Mutating an antibody Fv against a bacterial DUF2969 domain-containing protein

The target was a bacterial DUF2969 domain-containing protein with this sequence: MSKKNKDIEVRVEEEKAQYNGANVLMNKLFIGKKEIGRVIPQNDKKFIIEIDGKQEGTAKNLDEAFETIIRQWNLSE

The starting Fv, numbered sequentially along its heavy (H:) and light (L:) chains, was: VH: QVQLQESGAGLVKPSETLSLTCGVAGGFNGVPKWSWIRQPPGKGLEWIGEISNYGTPNYNPSLKSRVTISVDTSKSQFSLKLSSVTAADTAVYYCARATLLNLRPWAMDYWGQGTLVTVSS VL: DIQMTQSPSILSASVGDRVTITCRASQSIGTNLAWYQQKPGKAPTLVIYDASSLASGVPSRFSGTESGTEFTLTISSLQPDDFATYYCQQSKSYPYTFGQGTKLEIK

Modelled complex:
């Protein structure tokens, strides 16, 4: 409850990075200045979800990955 | 602060393709879903489908074989094509933004004004 | 598909009345329920999201509640601006579906 702000939106930033020796286009999700999760693509059908530096699972596309991160944030009261 | 506006032909002949564009001012950031909804005159609302900024569409199964929704983020626009139209497709067509409001379940917080599309010879 | 059933279809009321509109989901949707208001010739506007949260700019006389699969929209003291058609909509599962609508008319 107290972590949520009525007037804030999730912001997405793309970042070129290396993940396990491969160049990837990572997506980071923010609320204000706080990174709430990141998505690391593996291929067209597999995206790794990281929250608080831990791998929390995979998704089949970016939309599923983003929704997972946002739902997890909402539940972490 | 977000404004949506439908545009396209208001009259479409049977068997042809209905084509609409929604222009969006503001609100393209984040993780929105861009939706199309229709309302036959005097009747209720029907969700047609949606598409994200990342190109993942979801369509109402009742229309899936005939509907295409596209997004062009560089033009801040998304579009609807509905093929093989009949008189049953006559409706007011709305575009809308669906997003998490204060990080809560998806809702359509901004709607266009709607445009009537009549399917007639 | 999740079916949303509204009652009543038409509700006649006077300014100042307390009115309640009901929406029932055919299966569990949690709080994934929104209420929209639509005036003739206009687009719908969001009234309630997340079953009970008031949308920005909506008067506090509007409220929403849930119990299981039953959702209600209540207007505590009806104003002239509130005469409209109201729709509920679920966003739990594709396809998203609307109730058939409740027309709130002046008595």
């Amino acid at each position: 409850m107290s972590k949520k702000n009525k007037d804030i939106e999730v912001r997405v930033e793309e970042e070129k990075a290396q993940y396990n020796g491969a160049n990837v286009l990572m997506n980071k999700l923010f609320i204000g200045k706080k990174e709430i999760g990141r998505v690391i693509p593996q291929n067209d059908k597999k995206f790794i979800i990281e929250i608080d530096g831990k791998q929390e699972g995979t998704a089949k596309n970016l939309d599923e990955a983003f929704e997972t991160i946002i739902r997890q944030w909402n539940l972490s009261e | 602060q977000v404004q949506l506006q439908e545009s396209g032909a208001g009259l479409v002949k049977p068997s042809e393709t209905l084509s609409l564009t929604c222009g969006v001012a503001g609100g393209f950031n984040g993780v929105p879903k861009w939706s199309w909804i229709r309302q036959p005159p005097g009747k209720g609302l029907e969700w047609i489908g949606e598409i994200s900024n990342y190109g993942t569409p979801n369509y109402n199964p009742s229309l899936k074989s005939r509907v295409t929704i596209s997004v062009d983020t560089s033009k801040s626009q998304f579009s609807l094509k509905l093929s093989s139209v009949t008189a049953a497709d006559t409706a007011v067509y709305y575009c809308a933004r669906a997003t998490l409001l204060n990080l809560r379940p998806w809702a359509m917080d901004y709607w266009g004004q709607g445009t009537l599309v009549t399917v007639s010879s | 598909d999740i079916q949303m059933t509204q009652s009543p279809s038409i509700l006649s009321a006077s300014v100042g009345d307390r009115v309640t509109i009901t929406c029932r989901a055919s299966q569990s949707i949690g709080t994934n329920l929104a209420w929209y208001q639509q005036k003739p010739g206009k687009a719908p506007t969001l009234v309630i999201y997340d079953a009970s949260s008031l949308a920005s700019g909506v008067p506090s006389r509007f409220s929403g509640t849930e119990s299981g699969t039953e959702f209600t929209l209540t207007i505590s003291s009806l104003q002239p601006d509130d005469f409209a058609t109201y729709y509920c909509q679920q966003s739990k599962s594709y396809p998203y579906t609307f109730g058939q609508g409740t027309k709130l008319e002046i008595k």

All structures and effects on binding described here, however reasonable they seem, were computed rather than measured.

The first variant changed H:Asn102 to Ser in CDR-H3, and it came out behind the starting design in the prediction. Serine is polar like asparagine but has a shorter reach. Neither design could be placed reliably on the target, so no contact explained the difference, and the starting design remained the running best.

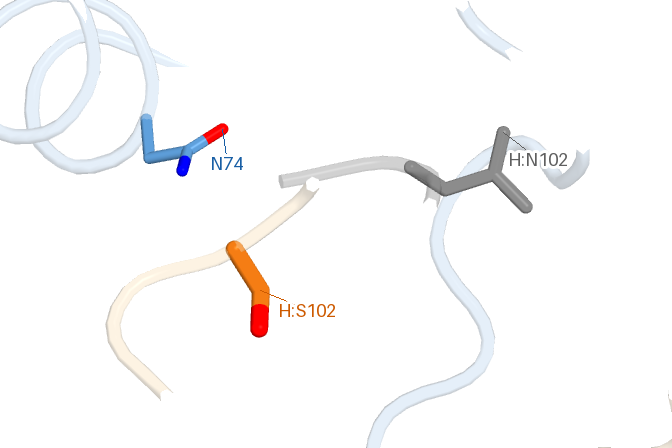
H:Asn102 to Ser near target Asn74, with the old binder laid onto the new pose, the old side chain in gray, the new one in orange and the target residue in blue. Each close-up shows one of several predicted models, with close polar atoms joined by dashes; the text follows the consensus of the predictions, so the two can differ.

Changing H:Lys33 to Tyr in CDR-H1 together with H:Arg97 to Lys in CDR-H3 had a negative predicted effect. One mutation traded a charge for an aromatic ring, and the other kept the charge on a smaller group. The binding mode stayed uncertain, and the loss could not be assigned to either.

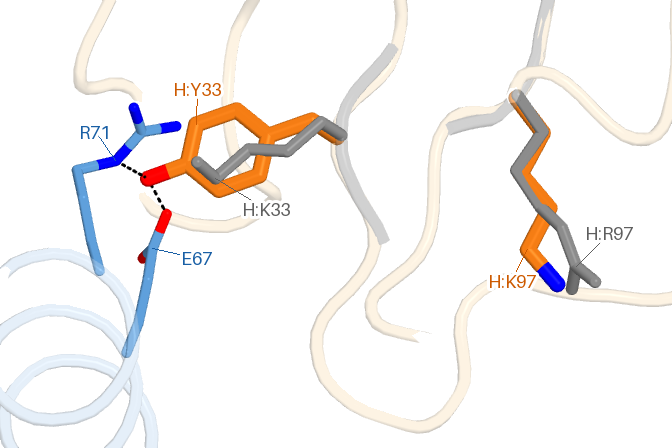
H:Lys33 to Tyr and H:Arg97 to Lys with target Glu67 and Arg71, the old binder laid onto the new pose.

Mutating H:Leu100 to Tyr in CDR-H3 left the prediction about level. An aromatic side chain here did not settle how the Fv sat on the target, and leucine was retained.

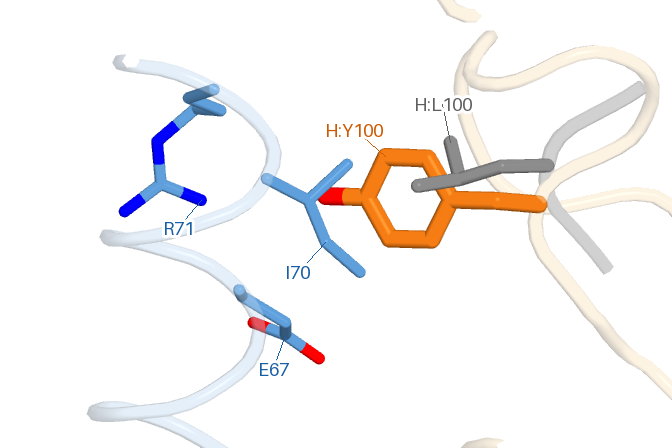
H:Leu100 to Tyr with target Glu67, Ile70 and Arg71.

A variant combining H:Arg97 to Lys with H:Asn102 to Val came out behind in the prediction. Both positions had been altered in earlier losing variants, but there was still no dependable model of the complex to show why.

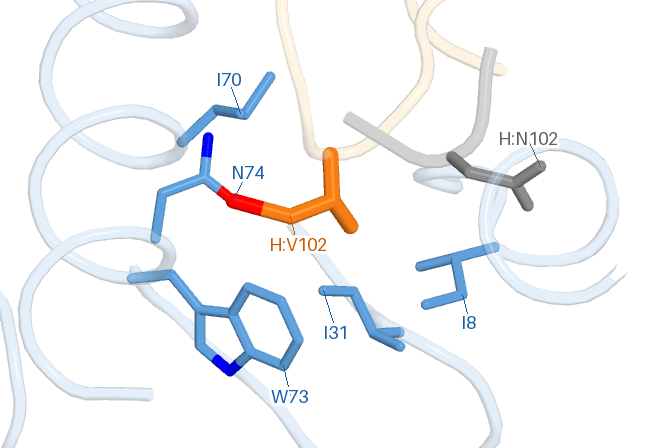
H:Asn102 to Val with target Ile8, Ile31, Ile70, Trp73 and Asn74, the old binder laid onto the new pose.

For H:Leu100 to Arg, the predicted effect was positive. The Fv now took up a well-defined position, in which H:Arg100 formed a salt bridge with target Glu67 and lay against target Ile70, both helical residues. Arginine suits such a site because its aliphatic stem can cover a hydrophobic side chain while its charged tip reaches a carboxylate. Neither leucine nor tyrosine offered that charge, which probably made the difference. This variant became the running best.

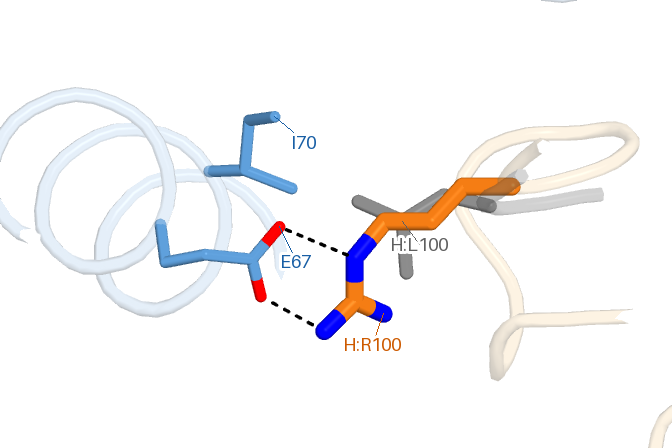
H:Leu100 to Arg with target Glu67 and Ile70.

Changing H:Asn102 to Pro put the design far behind in the prediction. In the running best, the asparagine hydrogen-bonded to the backbone of target Lys6, Asp7 and Ile8, in a loop near the N terminus. With proline, the complex could no longer be modelled with confidence. Proline has no hydrogen-bond donor and restricts the backbone, so it may have both removed this attachment and distorted CDR-H3.

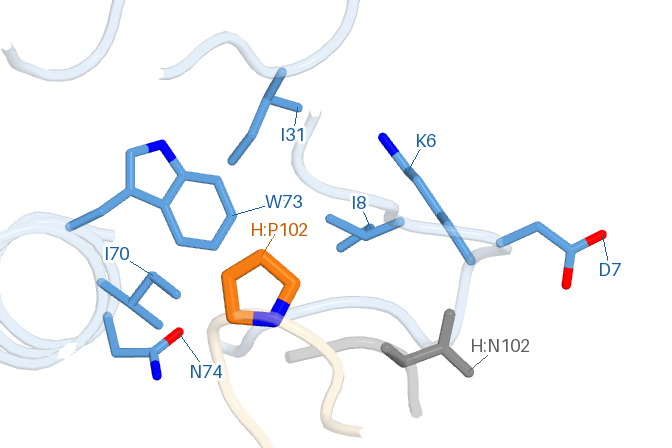
H:Asn102 to Pro with target Lys6, Asp7, Ile8, Ile31, Ile70, Trp73 and Asn74, the variant laid onto the earlier design's pose.

The next variant paired H:Val31 to Ile in CDR-H1 with H:Arg104 to Asn in CDR-H3, and its predicted effect was negative. The valine had rested against target Phe66, while the isoleucine also reached target Val10 and Val12. Neither residue at H:104 made a lasting contact. The contacts therefore did not explain the loss, and the pair was dropped.

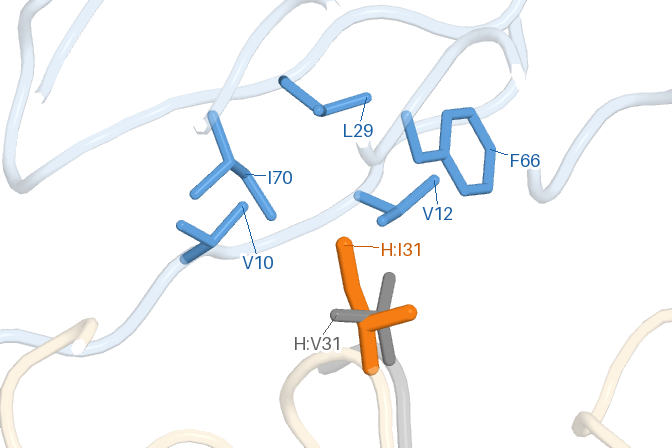
H:Val31 to Ile with target Val10, Val12, Leu29, Phe66 and Ile70.

On its own, H:Val31 to Ile came out ahead in the prediction and joined the running best. The isoleucine again kept the contact with target Phe66 and added target Val10 and Val12. It is beta-branched like valine but one carbon larger, and it probably filled this hydrophobic patch more completely. The comparison also traced the preceding loss to H:Arg104 to Asn, which had masked a favorable mutation.

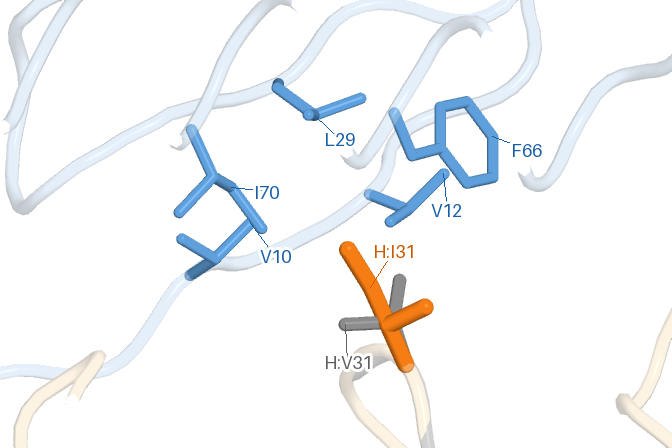
H:Val31 to Ile beside target Val10, Val12, Leu29, Phe66 and Ile70.

Together, H:Leu103 to Val and H:Arg104 to Ile had a strongly negative predicted effect. The leucine had nestled among target Ile8, Val10, Ile31 and Trp73, with its backbone hydrogen-bonded to target Asn74, while the arginine only grazed target Lys4. The variant had no reliable placement. Adjacent beta-branched residues may have disturbed the loop as well as its packing, but their shares could not be separated here.

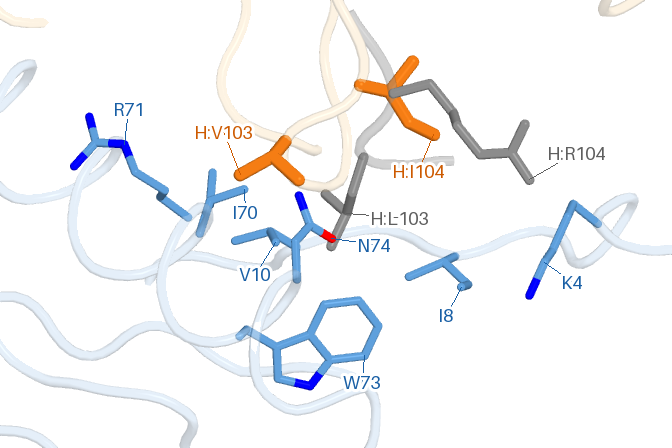
H:Leu103 to Val and H:Arg104 to Ile with target Lys4, Ile8, Val10, Ile70, Arg71, Trp73 and Asn74, the variant laid onto the earlier design's pose.

The variant carrying H:Trp106 to Ser in CDR-H3 fell far behind in the prediction. The tryptophan had leaned on target Glu67, the salt-bridge partner of H:Arg100, whereas serine made no persistent contact. H:Asn102 also lost its hydrogen bond to the backbone of target Asp7. This indirect change suggested that the large ring helped support the shape of CDR-H3.

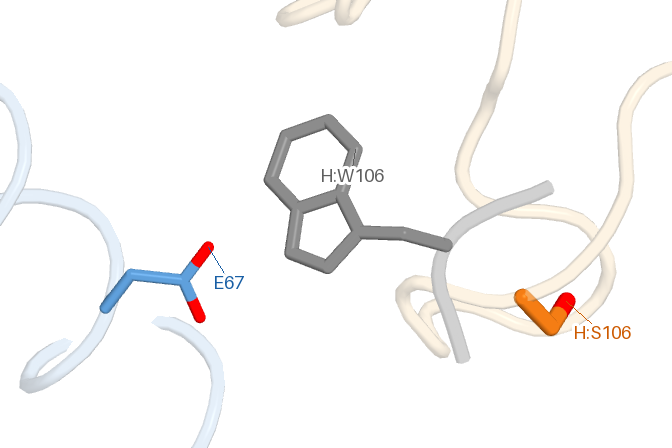
H:Trp106 to Ser with target Glu67.

When H:Asn102 to Lys was combined with H:Trp106 to Asn, the predicted effect was large and negative. The lysine merely brushed target Ile8 and Asn74, giving up the asparagine's packing against target Asp7 and its hydrogen bonds to the target loop. A short amide can both donate and accept such bonds, while lysine's long side chain can only donate. The contact between H:106 and target Glu67 vanished too, so either mutation could have contributed.

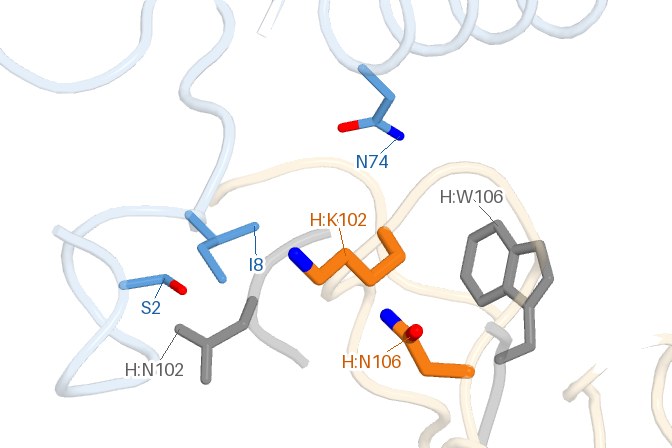
H:Asn102 to Lys and H:Trp106 to Asn with target Ser2, Ile8 and Asn74, the old binder laid onto the new pose.

In CDR-L1, L:Asn32 to Asp was about neutral in the prediction. Neither residue engaged the target consistently, so the added negative charge apparently had little to act on. The mutation was not kept.

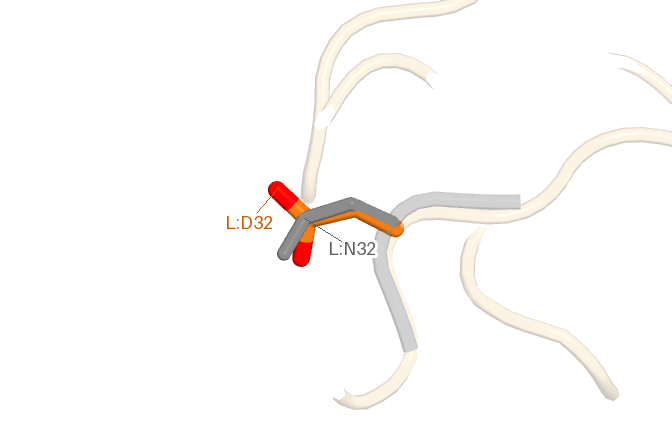
L:Asn32 to Asp, with no target residue close enough to be drawn.

Made alone, H:Leu103 to Val came out far behind in the prediction. Valine kept the backbone hydrogen bond to target Asn74 and still touched target Ile8 and Trp73, but it exchanged target Val10 and Ile31 for Ile70. Next door, H:Asn102 lost its bond to the backbone of target Asp7. The shorter side chain probably sat differently in the hydrophobic cluster and shifted its neighbor.

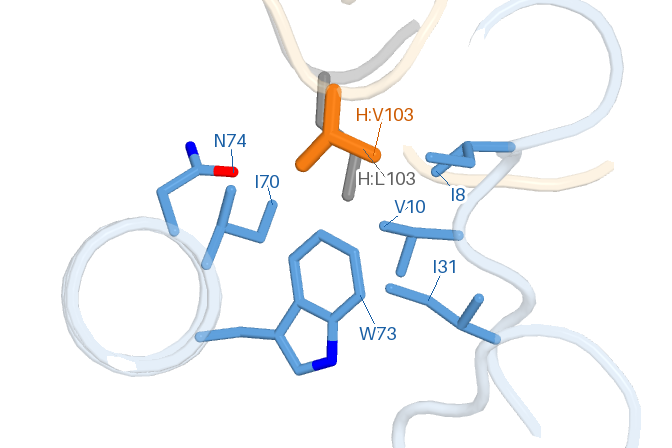
H:Leu103 to Val with target Ile8, Val10, Ile31, Ile70, Trp73 and Asn74.

The predicted effect of H:Arg104 to Leu was negative. Arginine had made only a glancing contact with target Lys4, and leucine made no stable one, so the contacts explained little. Since both polar asparagine and nonpolar leucine had fared worse here, arginine may have contributed through its charge or its influence on the loop.

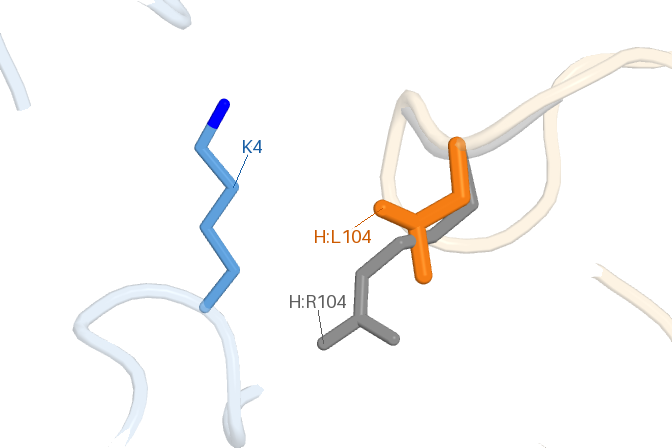
H:Arg104 to Leu with target Lys4.

Pairing H:Leu103 to Phe with H:Arg104 to Leu left the design far behind in the prediction. Where H:Leu103 had been seated in the target's hydrophobic cluster, the whole binding mode became uncertain. The loss exceeded that from H:Arg104 to Leu alone, suggesting that the rigid phenyl ring was too bulky for the site, at least in this combination.

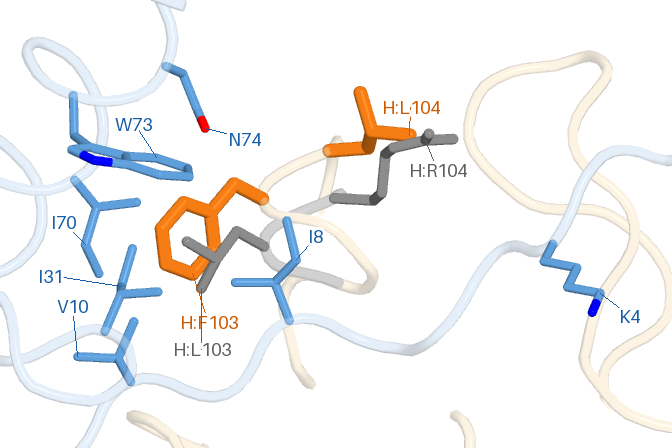
H:Leu103 to Phe and H:Arg104 to Leu with target Lys4, Ile8, Val10, Ile31, Ile70, Trp73 and Asn74.

A variant with H:Pro57 to Ala in CDR-H2 and L:Ser52 to Arg in CDR-L2 came out ahead in the prediction. Neither position held a contact with the target before or after, so direct interactions did not account for the gain. Alanine might have relaxed CDR-H2, or arginine might have improved longer-range electrostatics. Neither was tested alone, and both entered the running best.

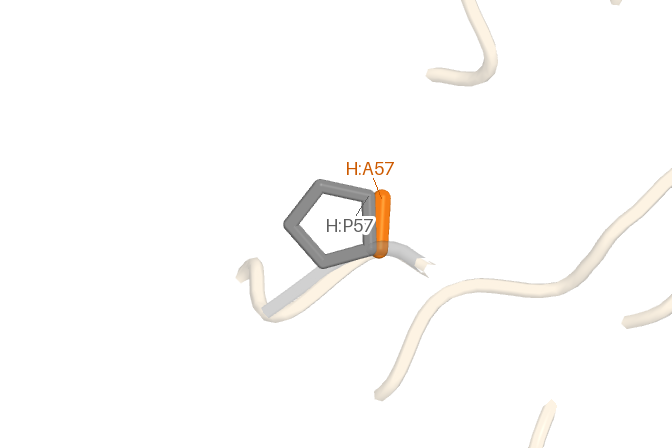
H:Pro57 to Ala, with no target residue near enough to be drawn.

Repeated on this new background, H:Leu103 to Val had a strongly negative predicted effect. Leucine had packed against target Ile8, Val10 and Trp73, whereas valine met target Ile31 and Ile70 instead. The backbone bond to target Asn74 survived, but H:Asn102 again lost its bond to target Asp7. The recurrence supported the idea that the fit at H:103 helped position H:Asn102.

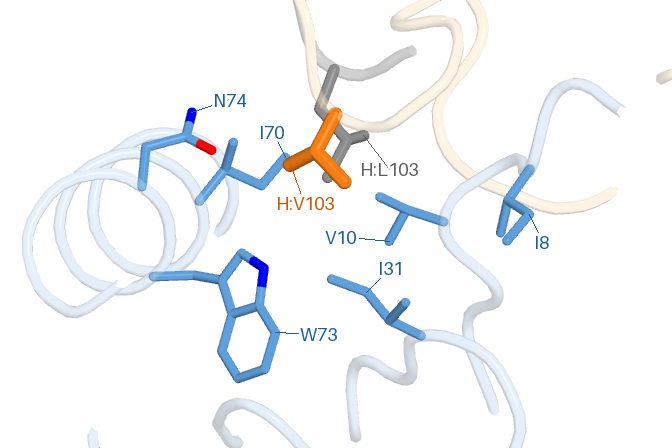
H:Leu103 to Val beside target Ile8, Val10, Ile31, Ile70, Trp73 and Asn74.

Introducing H:Gly55 to Arg in CDR-H2 along with H:Ala98 to Leu in CDR-H3 left the prediction essentially unchanged. Neither the old nor the new residues stayed in contact with the target. Elsewhere, H:Ile31 regained a contact with target Val10 that the running best lacked, and H:Tyr54 gained one with target Asp63. The extra packing brought no clear benefit, and the pair was not carried forward.

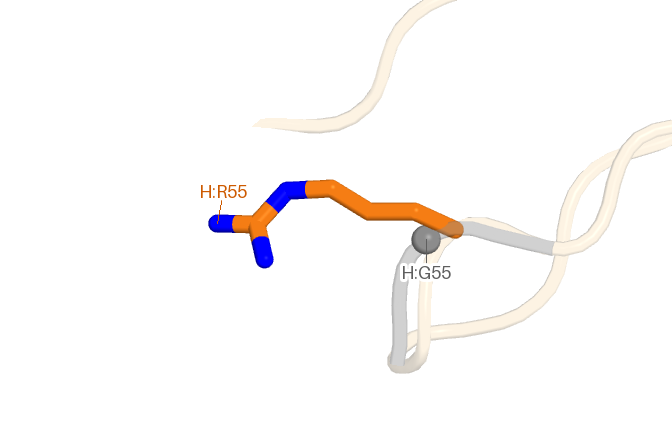
H:Gly55 to Arg, with no target residue close enough to be drawn.

The best design overall thus carried H:Val31 to Ile, H:Pro57 to Ala, H:Leu100 to Arg and L:Ser52 to Arg. It came out far ahead of the start in the prediction, with a confidently modelled interface.

Its sequence was: VH: QVQLQESGAGLVKPSETLSLTCGVAGGFNGIPKWSWIRQPPGKGLEWIGEISNYGTANYNPSLKSRVTISVDTSKSQFSLKLSSVTAADTAVYYCARATRLNLRPWAMDYWGQGTLVTVSS VL: DIQMTQSPSILSASVGDRVTITCRASQSIGTNLAWYQQKPGKAPTLVIYDARSLASGVPSRFSGTESGTEFTLTISSLQPDDFATYYCQQSKSYPYTFGQGTKLEIK

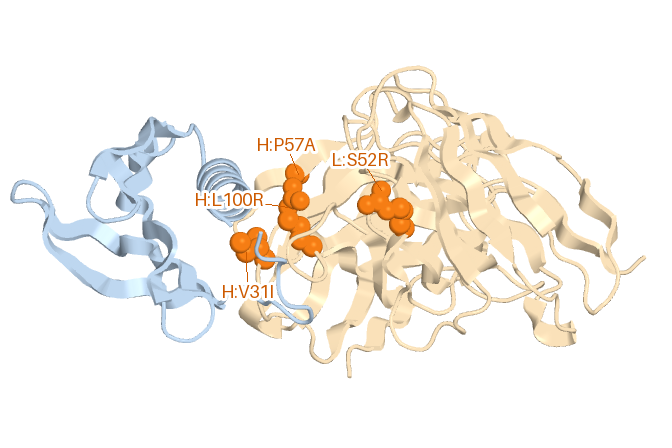
The whole final complex, with the target in pale blue, the binder in pale orange and the side chains that differ from the start as orange spheres.

Against this target, the predictions favored an interface carried by the heavy chain and centered on CDR-H3. They preferred a long, positively charged arginine at H:100 for target Glu67 and Ile70, and asparagine's compact amide at H:102 for the backbone of target Asp7 and Ile8. At H:103 they favored leucine, packed among target Ile8, Val10 and Trp73 with its backbone bonded to target Asn74, and at H:106 the broad ring of tryptophan against target Glu67.

In CDR-H1, the predictions favored isoleucine over valine at H:31, facing target Val12 and Phe66. The modelled interface also included a backbone-to-backbone hydrogen bond between H:Gly30 and target Val10, the ring of H:Tyr54 against target Leu62 and Phe66, and hydrogen bonds from H:Ser52 and H:Thr56 to target Asp63, although these positions were never varied. H:Ala57 and L:Arg52 were favored as a pair, for reasons the contacts did not reveal.

The predictions argued against replacing H:Asn102, shrinking H:Trp106, or exchanging H:Leu103 for the shorter valine or, probably, the bulkier phenylalanine. They also disfavored neutral replacements for H:Arg104, even though it made little contact with the target.